# Shaping a nanobody against a helical face of 4a-hydroxytetrahydrobiopterin dehydratase

A tryptophan on one helix marks this site on the Alicyclobacillus enzyme 4a-hydroxytetrahydrobiopterin dehydratase, and a neighbouring helix adds mixed polar and hydrophobic side chains. Every structure and effect below came from a structural model, so all are plausible predictions that await experiment.

Target: MDTPVIEEVLQEWLQEHRDWSRQDKRIRKRFRFKTFPESIQFVNQVAEIAEEHNHHPFIQIDFRVVTLELTSWHARGITVLDLQLADKYDALVED

Starting nanobody: QVQLQESGGGLVQAGGSLRLSCAASGSITSNNTVTWYRQAPGKQREWVATMLRGGITVYASSVEGRFTLSRDNAKNTVYLQMNSLKPEDTAVYYCNLFEKGKDYWGQGTQVTVSS

Predicted structure:
Amino acid sequence: MDTPVIEEVLQEWLQEHRDWSRQDKRIRKRFRFKTFPESIQFVNQVAEIAEEHNHHPFIQIDFRVVTLELTSWHARGITVLDLQLADKYDALVED
Amino acid sequence: QVQLQESGGGLVQAGGSLRLSCAASGSITSNNTVTWYRQAPGKQREWVATMLRGGITVYASSVEGRFTLSRDNAKNTVYLQMNSLKPEDTAVYYCNLFEKGKDYWGQGTQVTVSS
Repeated sequence: MDTPVIEEVLQEWLQEHRDWSRQDKRIRKRFRFKTFPESIQFVNQVAEIAEEHNHHPFIQIDFRVVTLELTSWHARGITVLDLQLADKYDALVED
Repeated sequence: QVQLQESGGGLVQAGGSLRLSCAASGSITSNNTVTWYRQAPGKQREWVATMLRGGITVYASSVEGRFTLSRDNAKNTVYLQMNSLKPEDTAVYYCNLFEKGKDYWGQGTQVTVSS
């Protein structure tokens, strides 16, 4: 999980995950909630997952909007771990 | 409420092949991320391969070109086809599935590759 994914894999993943965007070596998504407590609950769930994998996203909270950005700075790019975690974060809101 | 069952392990000679299965039961969605890990005695658990949402597969460099993931959605089962097996592939293989904020693990299946 320490090597950036090849470009073809990343582009295929982004086509399947159109709410995620790529900015250089980072992937980013904004999550919108109906209430501020719901946005905080989401952040706490993200934190639990990040701690389990010892891999933490950038988290920005603007009231009811949470922005996540993921990268693997040691690998200098987007790794399978970043994509795996992005899938898990999506799963938190896709009931 | 999700239960995972790995199967397909066993003893095989170097150069041989095995197909592992990870079957899920209970209340699951069809769009899960599924990951295989392995652990040899006295070693740390090692990532092997991941099927990302959308069916995209990624492999560890040590198995790339030899191992292949596939999925049968009707059976809620993910397969790991392992070809050109080496003694270094000997381990207990675990599948992991993430569903509704929780990681689920199977009990593991032993793969032993003899020379």

Numbering runs sequentially along each chain rather than following an antibody scheme. Each design was built on, and compared with, the best one so far, called the baseline.

## CDR2 and its neighbours on the two helices

The first design put serine in place of Thr50, lysine in place of Arg53, alanine in place of Ile56 and isoleucine in place of Phe98. Thr50 had only grazed the target, while Arg53 had hydrogen-bonded to its Asp87 and paired with Glu94. Ile56 had rested on target Glu12 and Trp13, and Phe98 on Ile49, Lys88 and Ala91. Predicted affinity fell steeply, and no reliable pose emerged. Shrinking several contact residues at once probably removed too much surface.

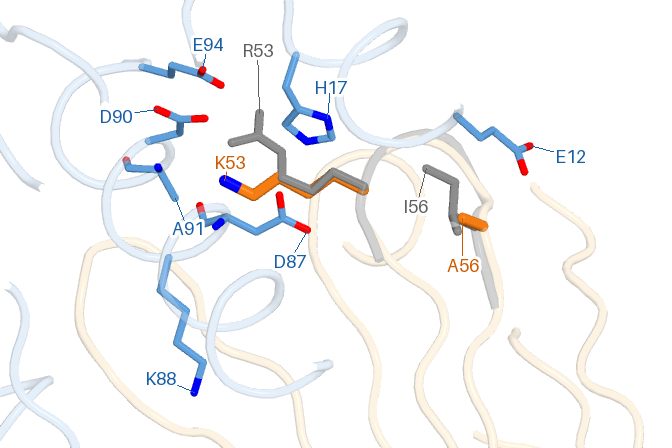
Lysine at 53 and alanine at 56, overlaid on the earlier pose near target Glu12, Asp87 and Glu94, with old side chains gray, new ones orange and target residues blue. Each close-up shows one of several predicted models, with close polar atoms joined by dashes; the text counts only contacts that most of the models share.

Next came arginine in place of Leu52, proline in place of Gly54, leucine in place of Asn96 and asparagine in place of Asp103. Leu52 had nestled against the target's Trp13, Leu83 and Gln84, and Asp103 had formed a salt bridge with its Lys88. The other two had made only glancing contact. The predicted effect was strongly negative, again without a trustworthy pose. A charge in Leu52's greasy niche was one suspect among several.

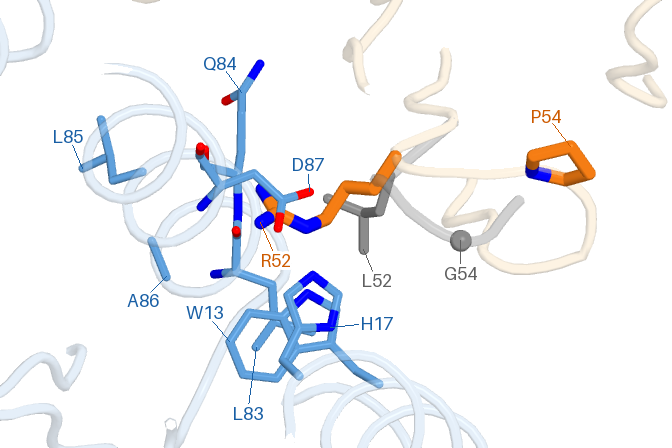
Arginine at 52 and proline at 54, overlaid on the earlier pose near target Trp13, Leu83 and Gln84.

A single mutation followed in CDR1: leucine in place of Thr33, which had hydrogen-bonded to target Asp87. It was predicted to boost binding and joined the baseline. The leucine lay across target Gln84, Asp87 and Lys88. Polar side chains have carbon-rich stems, and covering these apparently outweighed the lost bond.

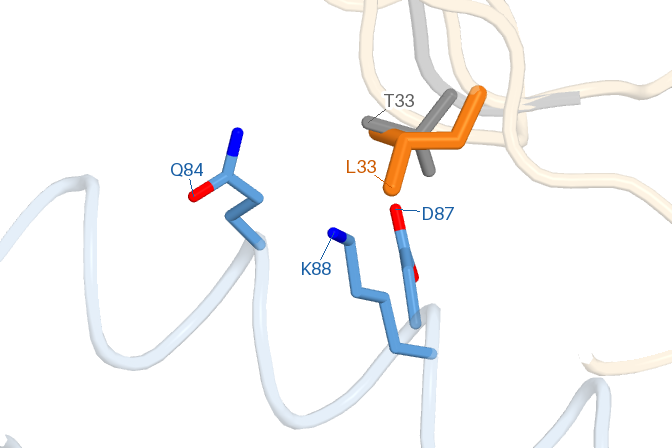
Leucine in place of Thr33, with target Gln84, Asp87 and Lys88.

Isoleucine in place of Leu52 kept the size of the residue facing target Trp13, Leu83 and Gln84. Predicted affinity dropped sharply. The isoleucine lost that packing and merely brushed target Val80, although the binder's Thr50 gained a hydrogen bond to Gln84. Branching next to the backbone probably gave it the wrong shape for the niche.

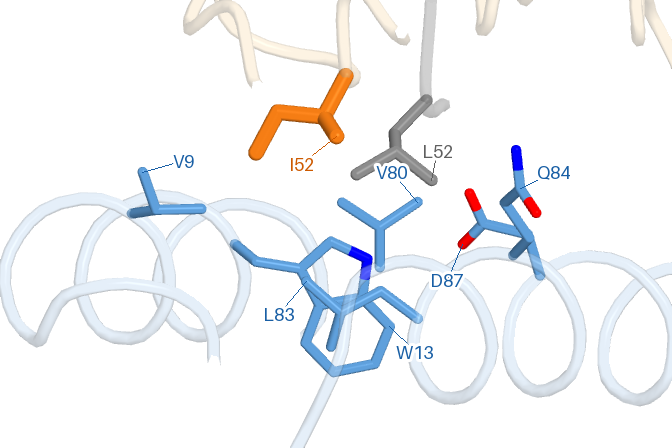
Isoleucine in place of Leu52, with target Trp13, Val80, Leu83 and Gln84.

## The surface around target Asp87 and Glu94

Another design combined asparagine in place of Leu33, tyrosine in place of Arg53, isoleucine in place of Gly54 and glutamine in place of Asp103. These positions had supplied the new leucine packing, the salt bridges to target Glu94 and Lys88, and a faint touch on Glu16. The combination was predicted to be very damaging. With no dependable pose, the loss could not be traced to any one mutation.

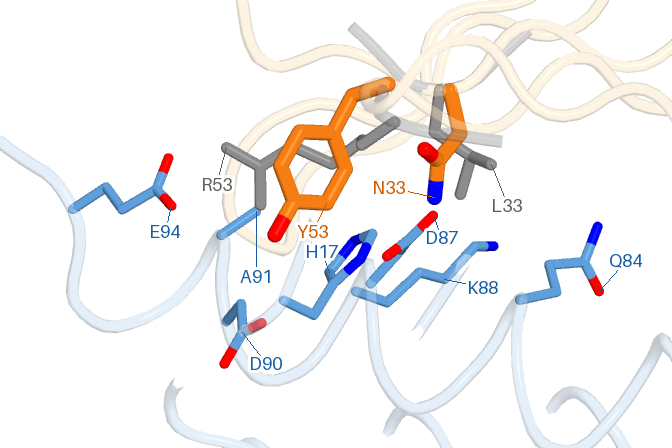
Tyrosine at 53 and asparagine at 33, overlaid on the earlier pose near target Gln84, Asp87 and Glu94.

Leucine in place of Arg53 changed only the residue that had gripped target Asp87 and paired with Glu94. This was predicted to diminish binding. The backbone hydrogen bond and packing with Asp87 survived, but the salt bridge did not, likely leaving Glu94 without a partner.

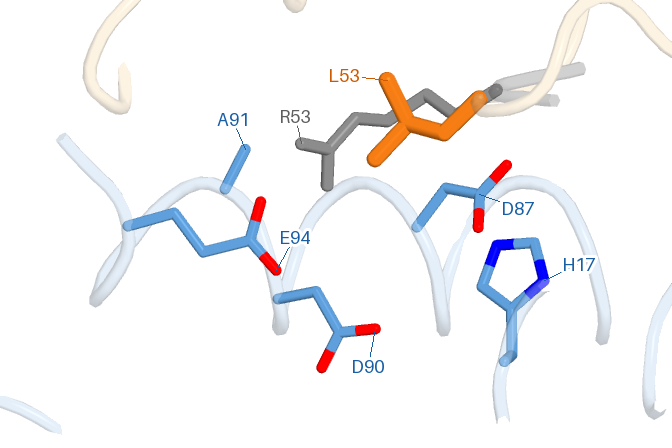
Leucine in place of Arg53, with target Asp87, Ala91 and Glu94.

Arginine in place of Asn31 then came with leucine in place of Gly101. Asn31 had made no lasting contact, and Gly101 had skimmed target Ala91 and Leu92. Predicted affinity rose, and both mutations were kept. Arg31 formed a salt bridge with target Glu94, Leu101 covered Ala91 and Leu92, and Thr50 bonded to Gln84, while Leu33 slipped off Asp87. Either mutation could have driven the gain, since each put a nearly idle position to work.

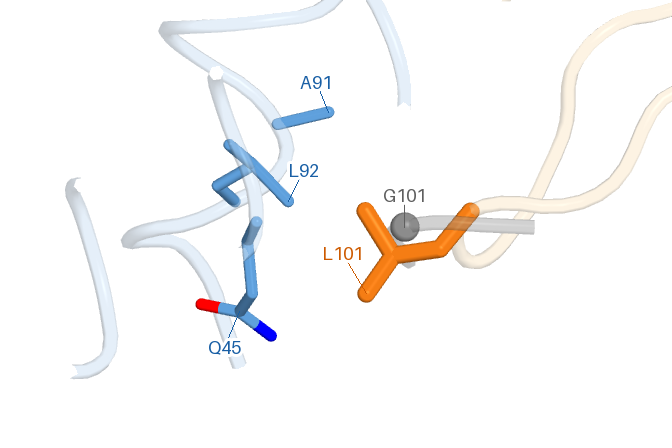
Leucine in place of Gly101, with target Gln45, Ala91 and Leu92.

## From target Lys88 to Val80

Glutamine in place of Asp103 was now tried alone. The aspartate had paired with target Lys88 but also sat near the like-charged Glu52. The predicted effect was severely negative. The glutamine hydrogen-bonded to Glu52 and gave up the salt bridge, and the binder's Leu101 shifted from Ala91 toward Gln45. Attraction to Lys88 seemed to matter more than relief from the repulsion.

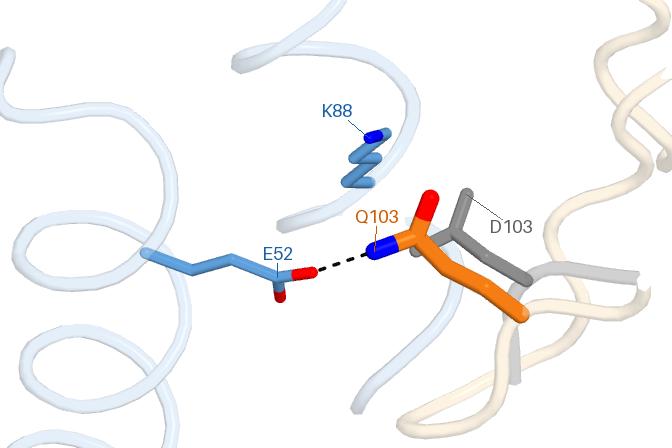
Glutamine in place of Asp103, with target Glu52 and Lys88.

Phenylalanine in place of Thr50 altered a residue that had both touched and hydrogen-bonded to target Gln84. Predicted affinity plunged. The ring packed against Val80 and Gln84, but the hydrogen bond vanished and the binder's Leu33 moved off Gln84. The spot probably suited a small polar side chain better than a bulky ring.

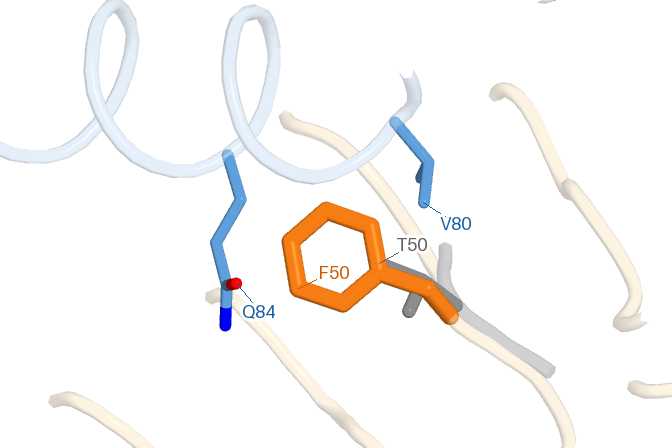
Phenylalanine in place of Thr50, with target Val80 and Gln84.

Alanine in place of Val58 trimmed a side chain that had leaned on target Val80. The mutation was predicted to be advantageous and was carried forward. The alanine only grazed target Val9 and Val80, so the contacts offered no clear explanation.

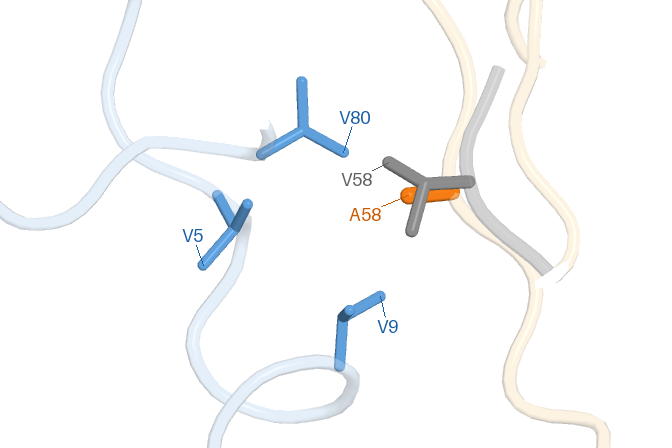
Alanine in place of Val58, with target Val5, Val9 and Val80.

## The CDR3 edge and the Trp13 patch

Glycine in place of Lys100 removed a side chain with no steady target contact. It was predicted to be tolerated, with essentially no change, and the baseline kept its lysine. The glycine made no lasting contact either, and the binder's Phe98 lost its packing on Ala91 at no evident cost.

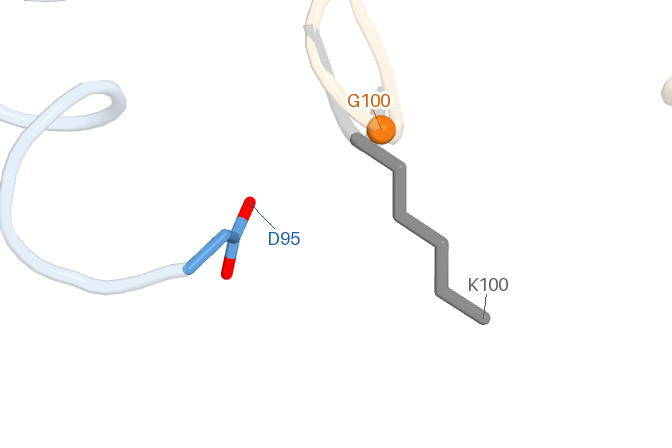
Glycine in place of Lys100, with target Asp95.

Lysine in place of Arg31 was paired with glutamine in place of Leu52. The arginine had bridged to target Glu94, and the leucine had filled the niche beside Trp13. Together they were predicted to diminish binding greatly, and no convincing pose remained. Lysine preserved the charge, so the polar glutamine was the likelier cause, though it was not tested alone.

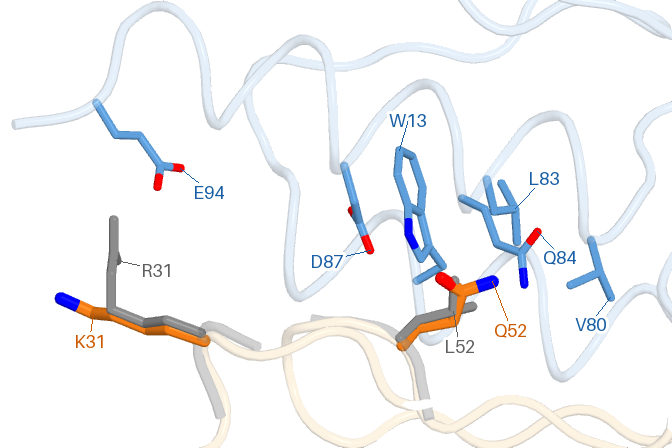
Glutamine at 52 and lysine at 31, with target Trp13, Leu83 and Glu94.

The next design had glycine in place of Leu33, which had covered target Gln84 and Lys88, and phenylalanine in place of Ile56, which had touched Glu12, Trp13 and Glu16. Predicted affinity fell a long way. The ring reached target Val9, Glu12, Trp13 and His17, but the glycine lost steady contact, and the binder's Arg31 and Thr50 let go of Glu94 and Gln84. Gains on one helix apparently could not offset losses around the other.

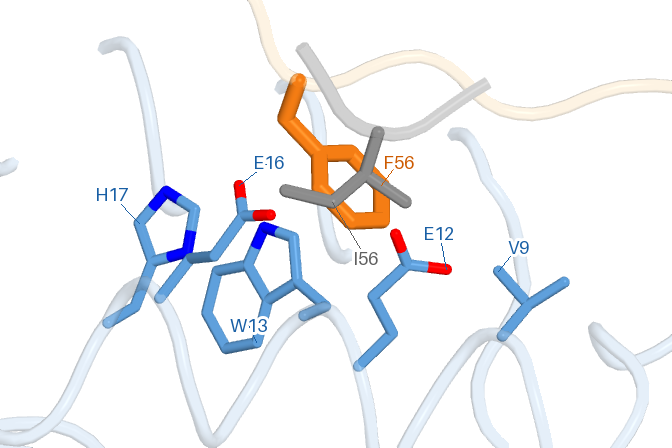
Phenylalanine in place of Ile56, with target Val9, Glu12, Trp13 and His17.

## Around target Ala91 and Leu92

With lysine in place of Leu101, a charge arrived where leucine had covered target Ala91 and Leu92. The predicted effect was negative. The lysine still touched Leu92 and hydrogen-bonded to its backbone, but it no longer packed on Ala91. This patch seemed to prefer hydrophobic cover.

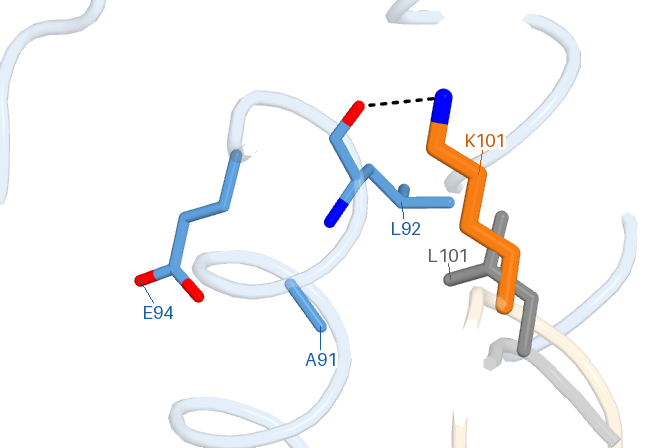
Lysine in place of Leu101, with target Ala91, Leu92 and Glu94.

One design carried aspartate in place of Ser30, phenylalanine in place of Arg53, lysine in place of Glu99 and glutamate in place of Asp103. Ser30 and Glu99 had lacked steady contacts, Arg53 had held target Asp87 and Glu94, and Asp103 had paired with Lys88 near Glu52. The set was predicted to boost binding and became the baseline.

Phe53 kept the backbone bond to Asp87 and packed on both Asp87 and Ala91. Glu103 retained the Lys88 salt bridge without the close approach to Glu52, and Leu33 regained Asp87, while Asp30 and Lys99 found no steady partners. Losing Arg53 may have cost less now that Arg31 served Glu94, but no single mutation could be credited.

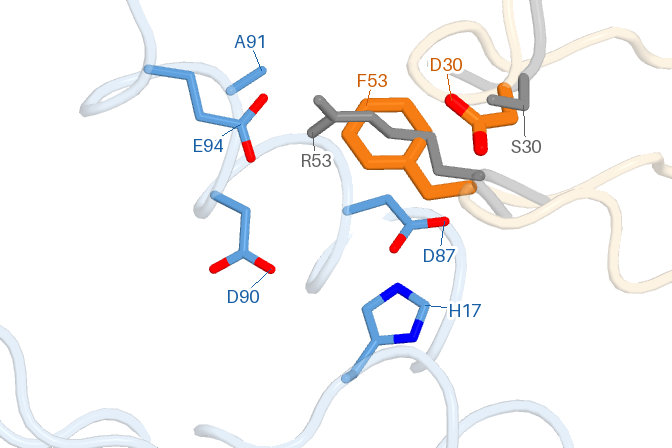
Phenylalanine at 53 and aspartate at 30, with target Asp87, Ala91 and Glu94.

Asparagine in place of Phe53 came with leucine in place of Ile56. The ring had covered target Asp87 and Ala91, and the isoleucine had met Glu12, Trp13 and Glu16. The pair was predicted to be highly damaging. Asn53 held Asp87 but lost Ala91, as did the binder's Phe98, and Leu56 lost Glu16. Thinner packing at both spots was the likely reason.

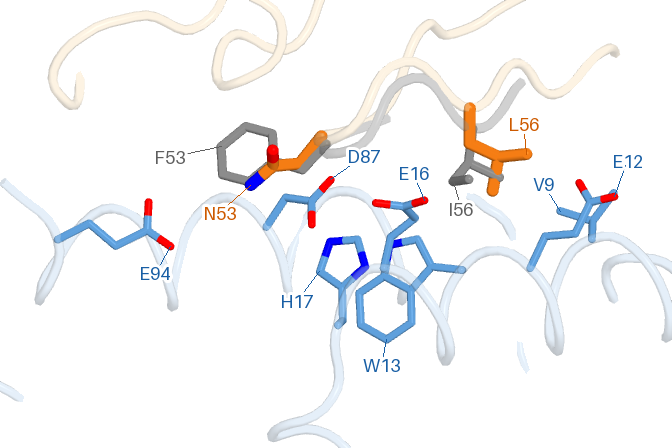
Leucine at 56 and asparagine at 53, with target Trp13, Glu16 and Asp87.

## What this target wants from a binder

The best design overall was the one that introduced Phe53 and Glu103. It had a confidently modelled interface and far higher predicted affinity than the start.

Final nanobody: QVQLQESGGGLVQAGGSLRLSCAASGSITDRNLVTWYRQAPGKQREWVATMLFGGITAYASSVEGRFTLSRDNAKNTVYLQMNSLKPEDTAVYYCNLFKKLKEYWGQGTQVTVSS

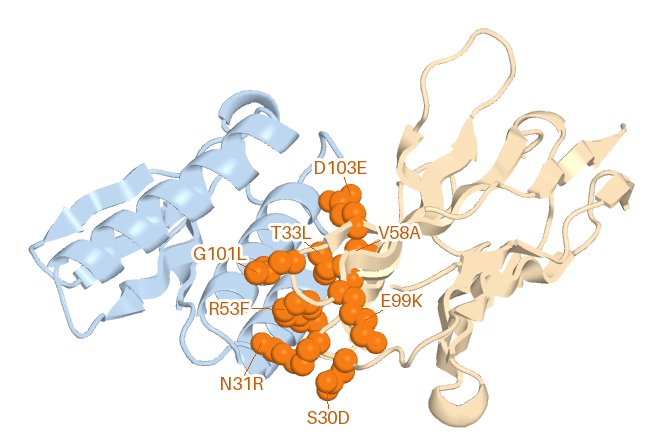
The final complex, with the target pale blue, the binder pale orange and side chains that differ from the start as orange spheres.

The predictions favored close-fitting hydrophobic side chains: the binder's Leu52 and Ile56 against target Trp13, Leu33 across Gln84, Asp87 and Lys88, and Phe53, Phe98 and Leu101 around Ala91. The binder's Trp47, never varied, covered target Met1 and Val80, and position 58 did better as alanine than as valine.

They also favored specific polar partners from the binder: Thr35 and Thr50 for target Gln84, the backbone at 53 for Asp87, an arginine for Glu94, and an acid at 103 for Lys88. The clearest things to avoid were reshaping Leu52, a bulky ring at 50, a neutral amide at 103 and lysine at 101.